The target is a nucleotidyltransferase family protein from Pseudomonadota.

Target sequence: MAKPGFVIVFPLGLSNSETVFPRFHYVERNGMKPSVALDANREAIRRVVESHRACNARVFGSVVHGDDGEGSDLDILIDPTQETTLFDIGAIRHELLQLLGVPVDVLTPKALPEKFRTKVLAEAVPI

Starting minibinder sequence: LKNIFGETYEEQLKKLNPEEREIFEKIRSKVESMGLNAEDEPEKVHKIFVFGVSEYLKEKENQ

The predicted pose of the binder on its target:
């Protein structure tokens, strides 16, 4: 994707739209490309996902297409289990941001827009 | 209304402890105040919940 997407800083007391939608601000980054952060940390990423009751960590988007830049997000797809909550997903994102220092999106198949879901699932590559 | 797991909010709430339920409800209120719903814009709703939980965890660690 050409846009950084929906990288959001969203405090729990969020009261305005500037932190949420189409004019999203960058989250502070270490300047590293997501593909580089991924390659250096594959096993650690898998362990974070699995420690939060999820599985089948995959990447999709610009990293898979080979067109990621320093402004790109690392787009991670995971499968929840019957025990997984939104707090597990949030914890995965939180820990991966700390581990990698690059913006991270953590999605499930059901979170993908329906029109892109089949394509993303087909292109996603195991971590 | 179902979330990004295909569960109702009630089903999701049953898995949460009281502190988590409070945070979940705050995020849900925010989503609703923005006029969003998971059927029409699942990616946006997903990101709001994930970001909200992630920011809560960050704040909790700073205490």

All structures, and all gains, losses and neutral effects on binding, are computational estimates rather than measurements.

## Variant 1: F51G/Y56L

In our computational screen, F51G/Y56L is predicted to weaken binding relative to the starting sequence. Binder F51 lies against target F10 and R93, whereas glycine only grazes R93, and L56 loses the tyrosine's contact with target F87. Removing both rings probably leaves these surfaces poorly covered.

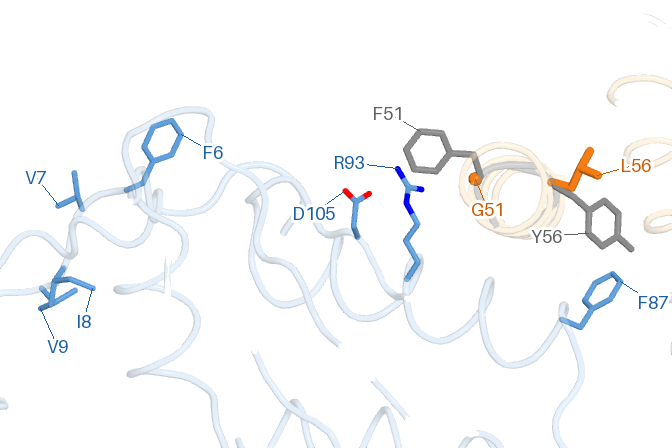
F51G/Y56L, with old side chains in gray, new ones in orange and target residues, including F87 and R93, in blue. Throughout, dashed lines are the polar contacts of just the one model drawn; a bond that most other predictions lack is treated as absent in the text.

## Variant 2: Y56W/E59G

Introducing Y56W/E59G increases predicted affinity, and this variant becomes the parent sequence. W56 keeps the contact with target F87, which its larger ring may cover better, while neither residue at 59 steadily engages the target. Binder F24 also reaches F87, and binder K15 and P42 add contacts with target E83 and A111, respectively.

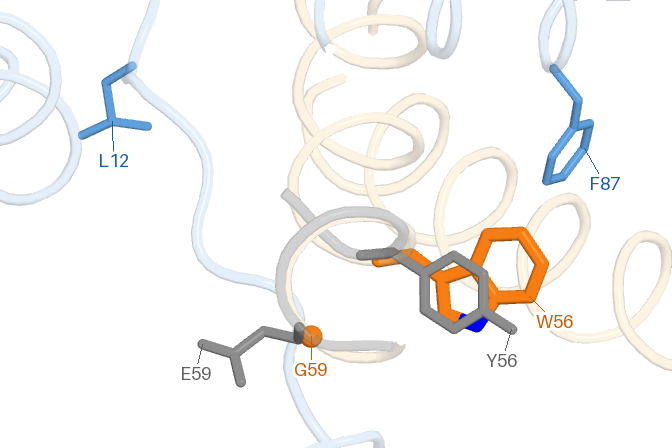
Y56W/E59G with target L12 and F87.

## Variant 3: I4P/G59E

For predicted binding, I4P/G59E is beneficial, and both swaps are carried forward. In the binder's opening loop, proline stays near target A111 but gives up contact with L86 and a backbone hydrogen bond to T108. The restored E59 meets target F6. A stiffer loop, or removal of a flexible glycine from helix 3, may outweigh the losses.

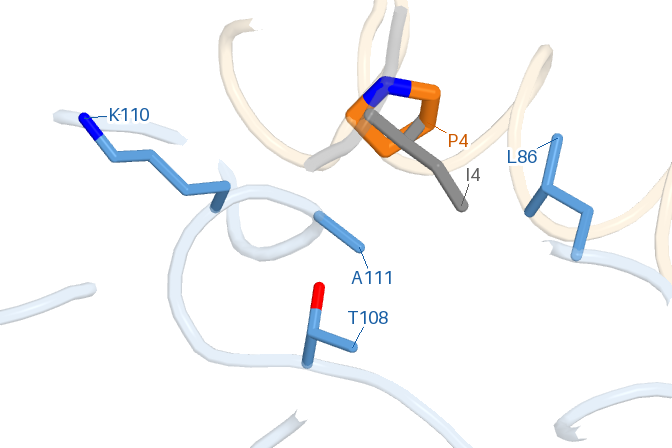
I4P with target L86, T108, K110 and A111.

## Variant 4: F51M/L57V

Owing to F51M/L57V, the modelled complex weakens. Binder F51 now contacts target F10, P11 and F24, of which methionine retains only F10. V57 still meets target A91 and H94. Reduced packing may explain the decline, despite a new hydrogen bond from binder S54 to the target G90 backbone.

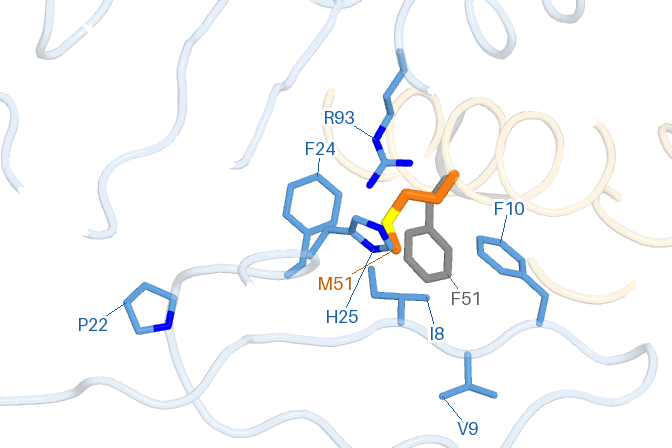
F51M among target residues including F10, F24 and R93.

## Variant 5: K60E/E61L

The K60E/E61L variant's predicted affinity decreases. Binder E61 hydrogen-bonds to target H94 and Q98, while the nonpolar leucine only brushes H94. Position 60 goes from no steady contact to a marginal one with target K3, so the lost hydrogen bonds are the likelier cause.

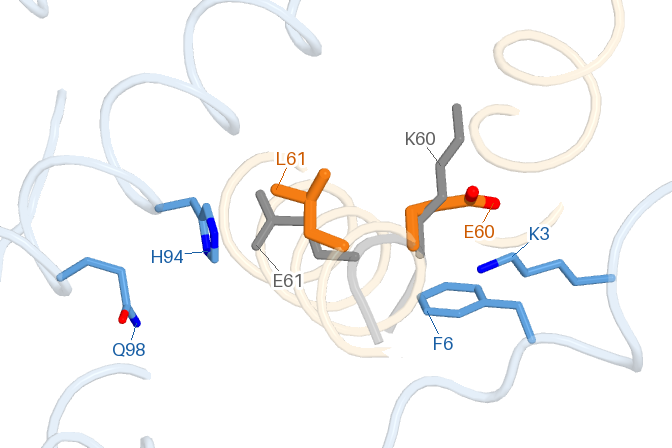
K60E/E61L with target K3, F6, H94 and Q98.

## Variant 6: F5Y/K47Y

F5Y/K47Y is predicted to weaken binding. Y5 keeps most of the phenylalanine's contacts, including target L86 and I89, but loses T84. Y47 replaces a salt bridge to target D105 with a hydrogen bond and packing, and the binder shifts. Either the lost charge or a hydroxyl in the largely nonpolar site around position 5 could be costly.

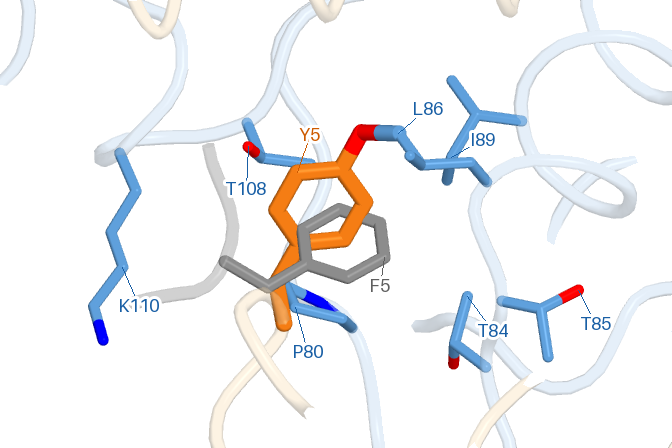
F5Y among target residues including T84, L86, I89 and T108.

## Variant 7: P42L/H46L

Introducing P42L/H46L sharply decreases predicted affinity. L46 still rests on target L107 and A111, but its side chain cannot make the histidine's hydrogen bond to the target V106 backbone. L42 only skims target A111, where proline sits closely. The start of helix 3 probably loses both a polar anchor and a snug fit.

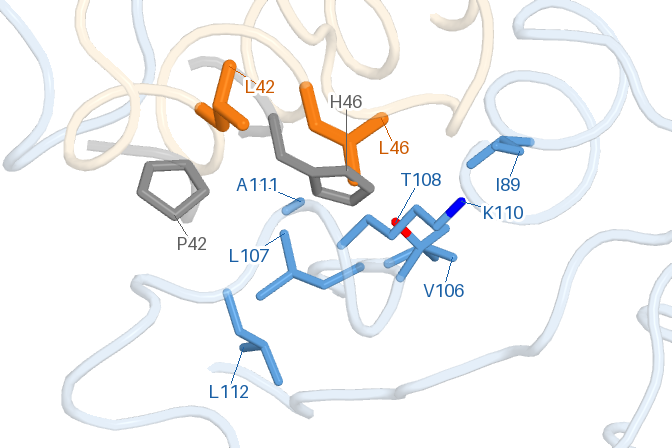
P42L/H46L among target residues including V106, L107 and A111.

## Variant 8: S54N/E55P

With S54N/E55P, the modelled complex weakens greatly. Binder S54 hydrogen-bonds to target R93, whereas asparagine makes only glancing contacts, and P55 loses the glutamate's contact with target F24. Proline lacks a backbone amide hydrogen and may also distort helix 3.

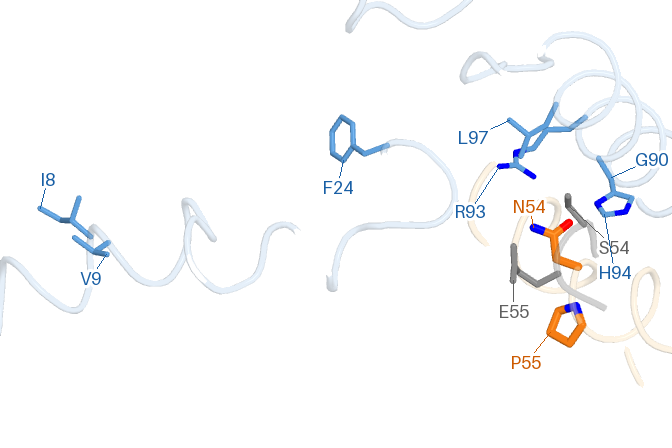
S54N/E55P among target residues including F24, G90 and R93.

## Variant 9: E55F/K58S

The E55F/K58S variant's computed affinity falls steeply. Position 55 exchanges target F24 for F10 and F21, while position 58 remains at the fringe of target H94. The binder shifts and its E43 loses target L107, suggesting that the new ring is accommodated at the expense of the overall fit.

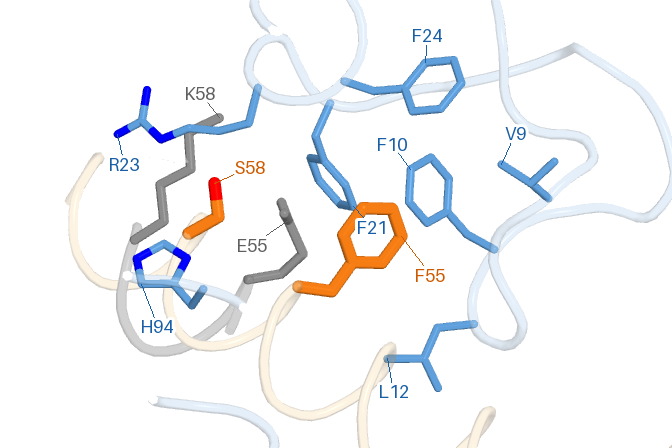
E55F/K58S among target residues including F10, F21, F24 and H94.

## Variant 10: K15H/P42Y

K15H/P42Y is predicted to leave binding about unchanged, and the parent sequence is retained. H15 stays against target E83 and T85 but loses the lysine's hydrogen bonds to the target backbone at Q82 and T84. Y42 reaches target K110 as well as A111, so gains and losses may cancel.

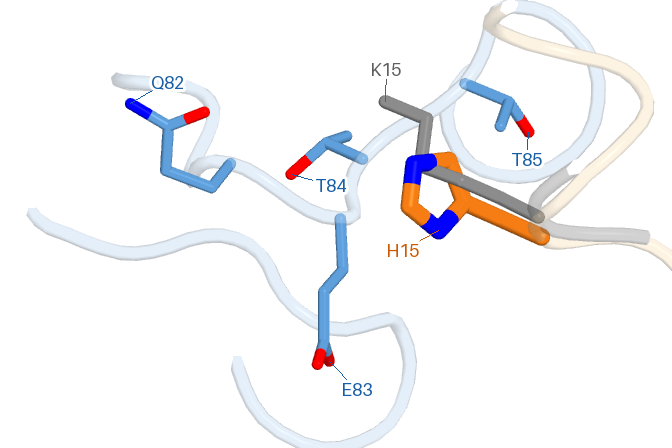
K15H with target Q82, E83, T84 and T85.

## Variant 11: F51R/V53I

Introducing F51R/V53I increases predicted affinity, giving a new parent sequence. R51 leaves target F10, P11 and F24 to form a salt bridge with D105, although it lies against the like-charged target R93. I53 keeps the valine's contacts with target F87 and G90 and adds L86. Both charge pairing and fuller hydrophobic packing may contribute.

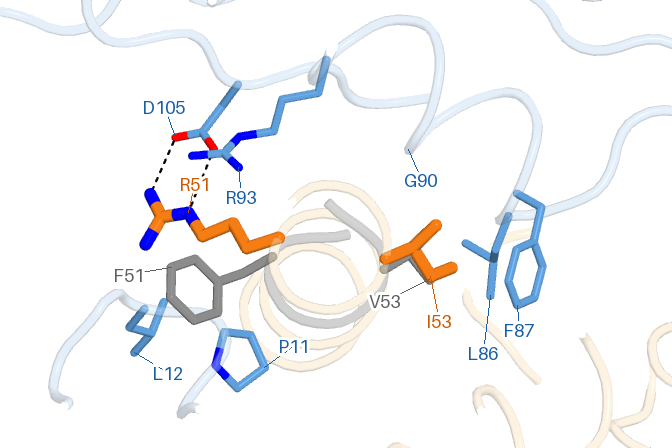
F51R/V53I among target residues including L86, F87, R93 and D105.

## Variant 12: Q12V/I53F

For predicted binding, Q12V/I53F is strongly detrimental. Binder Q12 contacts target T85 and L86 and hydrogen-bonds to the L86 backbone, all of which valine loses. F53 no longer meets target G90, and the binder shifts, with its L16 and I23 losing target F87. The ring may be too bulky here.

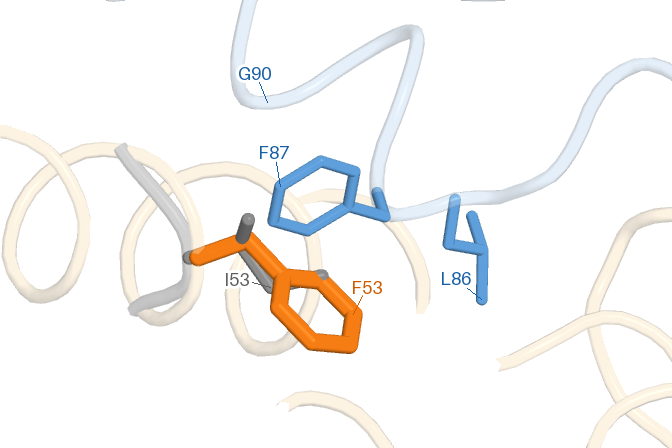
I53F with target L86, F87 and G90, the old binder superimposed on the new pose.

## Variant 13: E20W/R51K

Owing to E20W/R51K, the complex is predicted to weaken greatly. In the parent sequence, E20 rests on target F87 and R51 pairs with target D105. The variant cannot be placed reliably on the target, so its contacts offer no explanation.

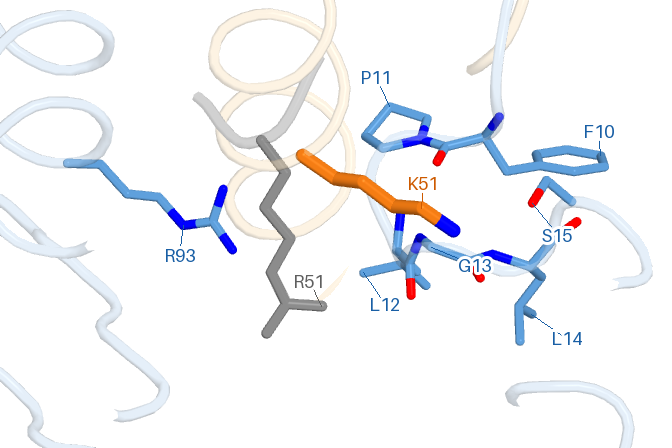
R51K, with the variant superimposed on the earlier pose, near target residues including F10, P11 and R93.

## Variant 14: E43D/K58Q

The E43D/K58Q variant's predicted affinity is roughly maintained, and neither swap is adopted. D43 loses target L107 but keeps P113 and the hydrogen bond to A111, which runs between backbones and needs no particular side chain. Q58, like lysine, lies against target H94.

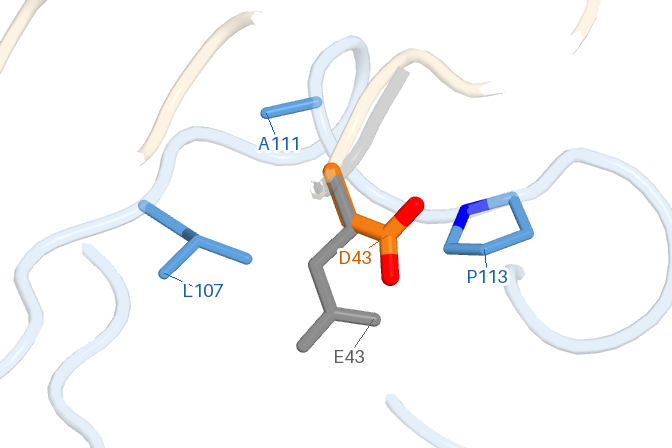
E43D with target L107, A111 and P113, the old binder superimposed on the new pose.

## Variant 15: E20F/K30H

In our computational screen, E20F/K30H is predicted to weaken binding. Both helix 2 positions keep their partners, target F87 for position 20 and target F10 for position 30. The contacts do not account for the decline.

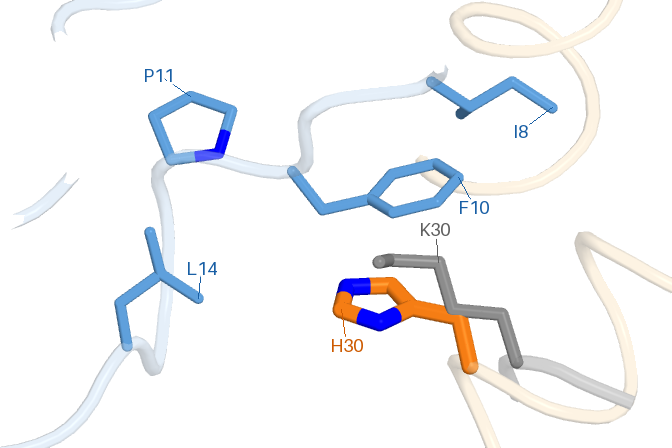
K30H with target I8, F10, P11 and L14.

## Variant 16: I48T/L57S

Introducing I48T/L57S decreases computed affinity. Binder L57 spans target A91 and H94, whereas the small, polar serine reaches only H94. Position 48 has no steady target contact before or after, so reduced hydrophobic coverage at 57 is a plausible cause.

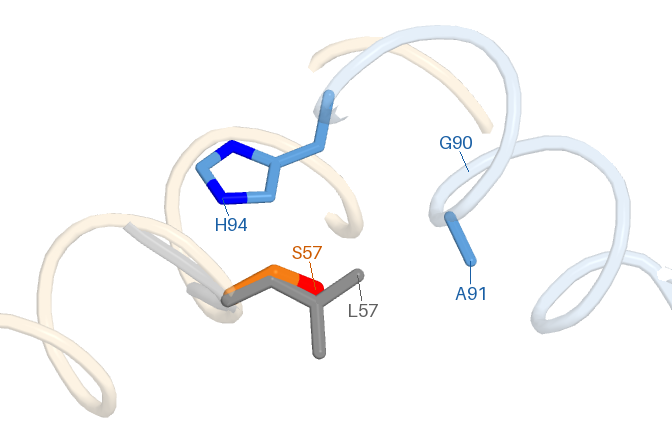
L57S with target G90, A91 and H94.

## Variant 17: Q12F/K58S

For predicted binding, Q12F/K58S is detrimental. F12 preserves packing against target T85 and L86 but lacks the glutamine's hydrogen bond to the L86 backbone, which may matter more than added bulk. Shortening K58 to serine also loosens contact with target H94.

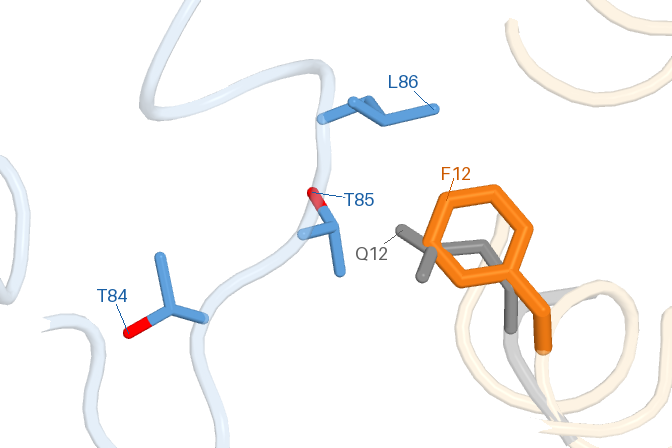
Q12F with target T84, T85 and L86.

## Variant 18: K15R/I48Y

With K15R/I48Y, the modelled complex weakens. R15 hydrogen-bonds to the target backbone at E83 and T84, where lysine uses Q82 and T84. Position 48, previously without a steady partner, reaches target V20. These contacts give no clear reason for the loss.

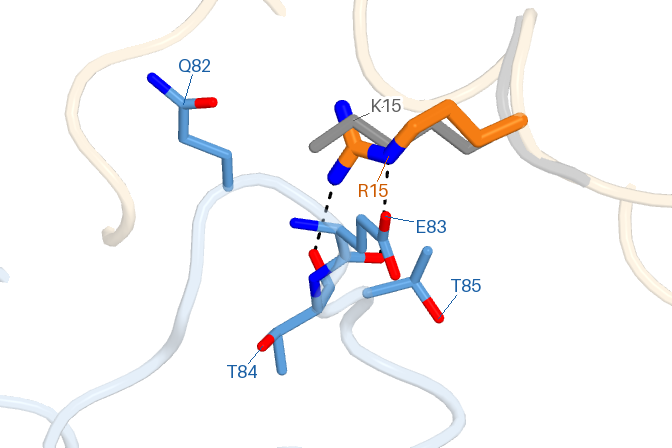
K15R with target Q82, E83, T84 and T85, the old binder superimposed on the new pose.

## Variant 19: P4I/P42D

The P4I/P42D variant's predicted affinity decreases. I4 settles against target L86, K110 and A111, where proline makes only light contacts, but binder F5 loses target T108. D42 largely withdraws from target A111, perhaps because a charged side chain suits this small nonpolar residue poorly.

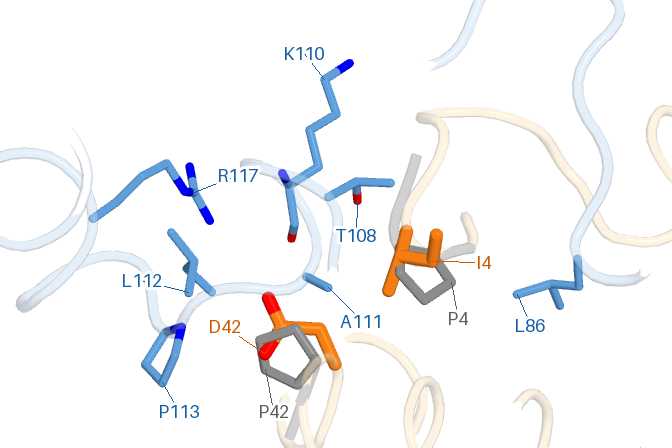
P4I/P42D among target residues including L86, T108, K110 and A111.

## Final design and target preferences

The best design is variant 11, which carries I4P/F51R/V53I/Y56W and is predicted to bind far better than the starting sequence.

Final sequence: LKNPFGETYEEQLKKLNPEEREIFEKIRSKVESMGLNAEDEPEKVHKIFVRGISEWLKEKENQ

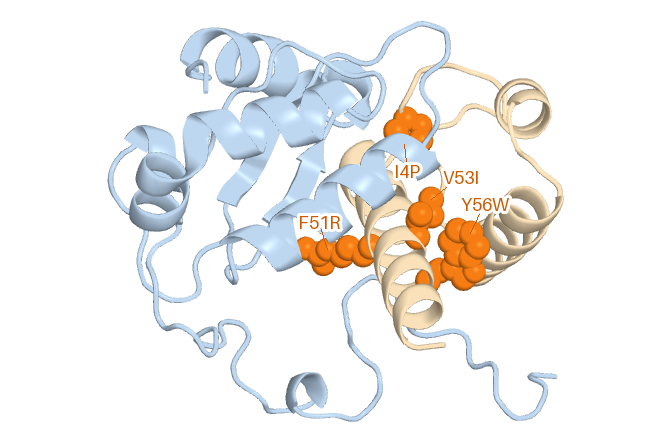
The final complex, with the target in pale blue, the binder in pale orange and side chains that differ from the start as orange spheres.

Because every variant pairs two swaps, preferences at single positions are inferences. The predictions favor hydrophobic coverage of the target helix around L86, F87, I89 and A91, supplied by binder F5 and by F49, V50, I53, W56 and L57 on helix 3. A large aromatic ring appears to suit position 56, and medium aliphatic side chains suit 53 and 57.

Around this patch, the predictions favor polar side chains with specific partners. Binder Q12, K15 and H46 hydrogen-bond to the target backbone, S54 to target R93, and E61 to target H94 and Q98, while binder K47 and R51 pair with target D105. They tolerate K15H/P42Y and E43D/K58Q, but disfavor nonpolar replacements at binder positions 12, 46 and 61, aromatic rings at 20, 53 and 55, and proline in the middle of helix 3.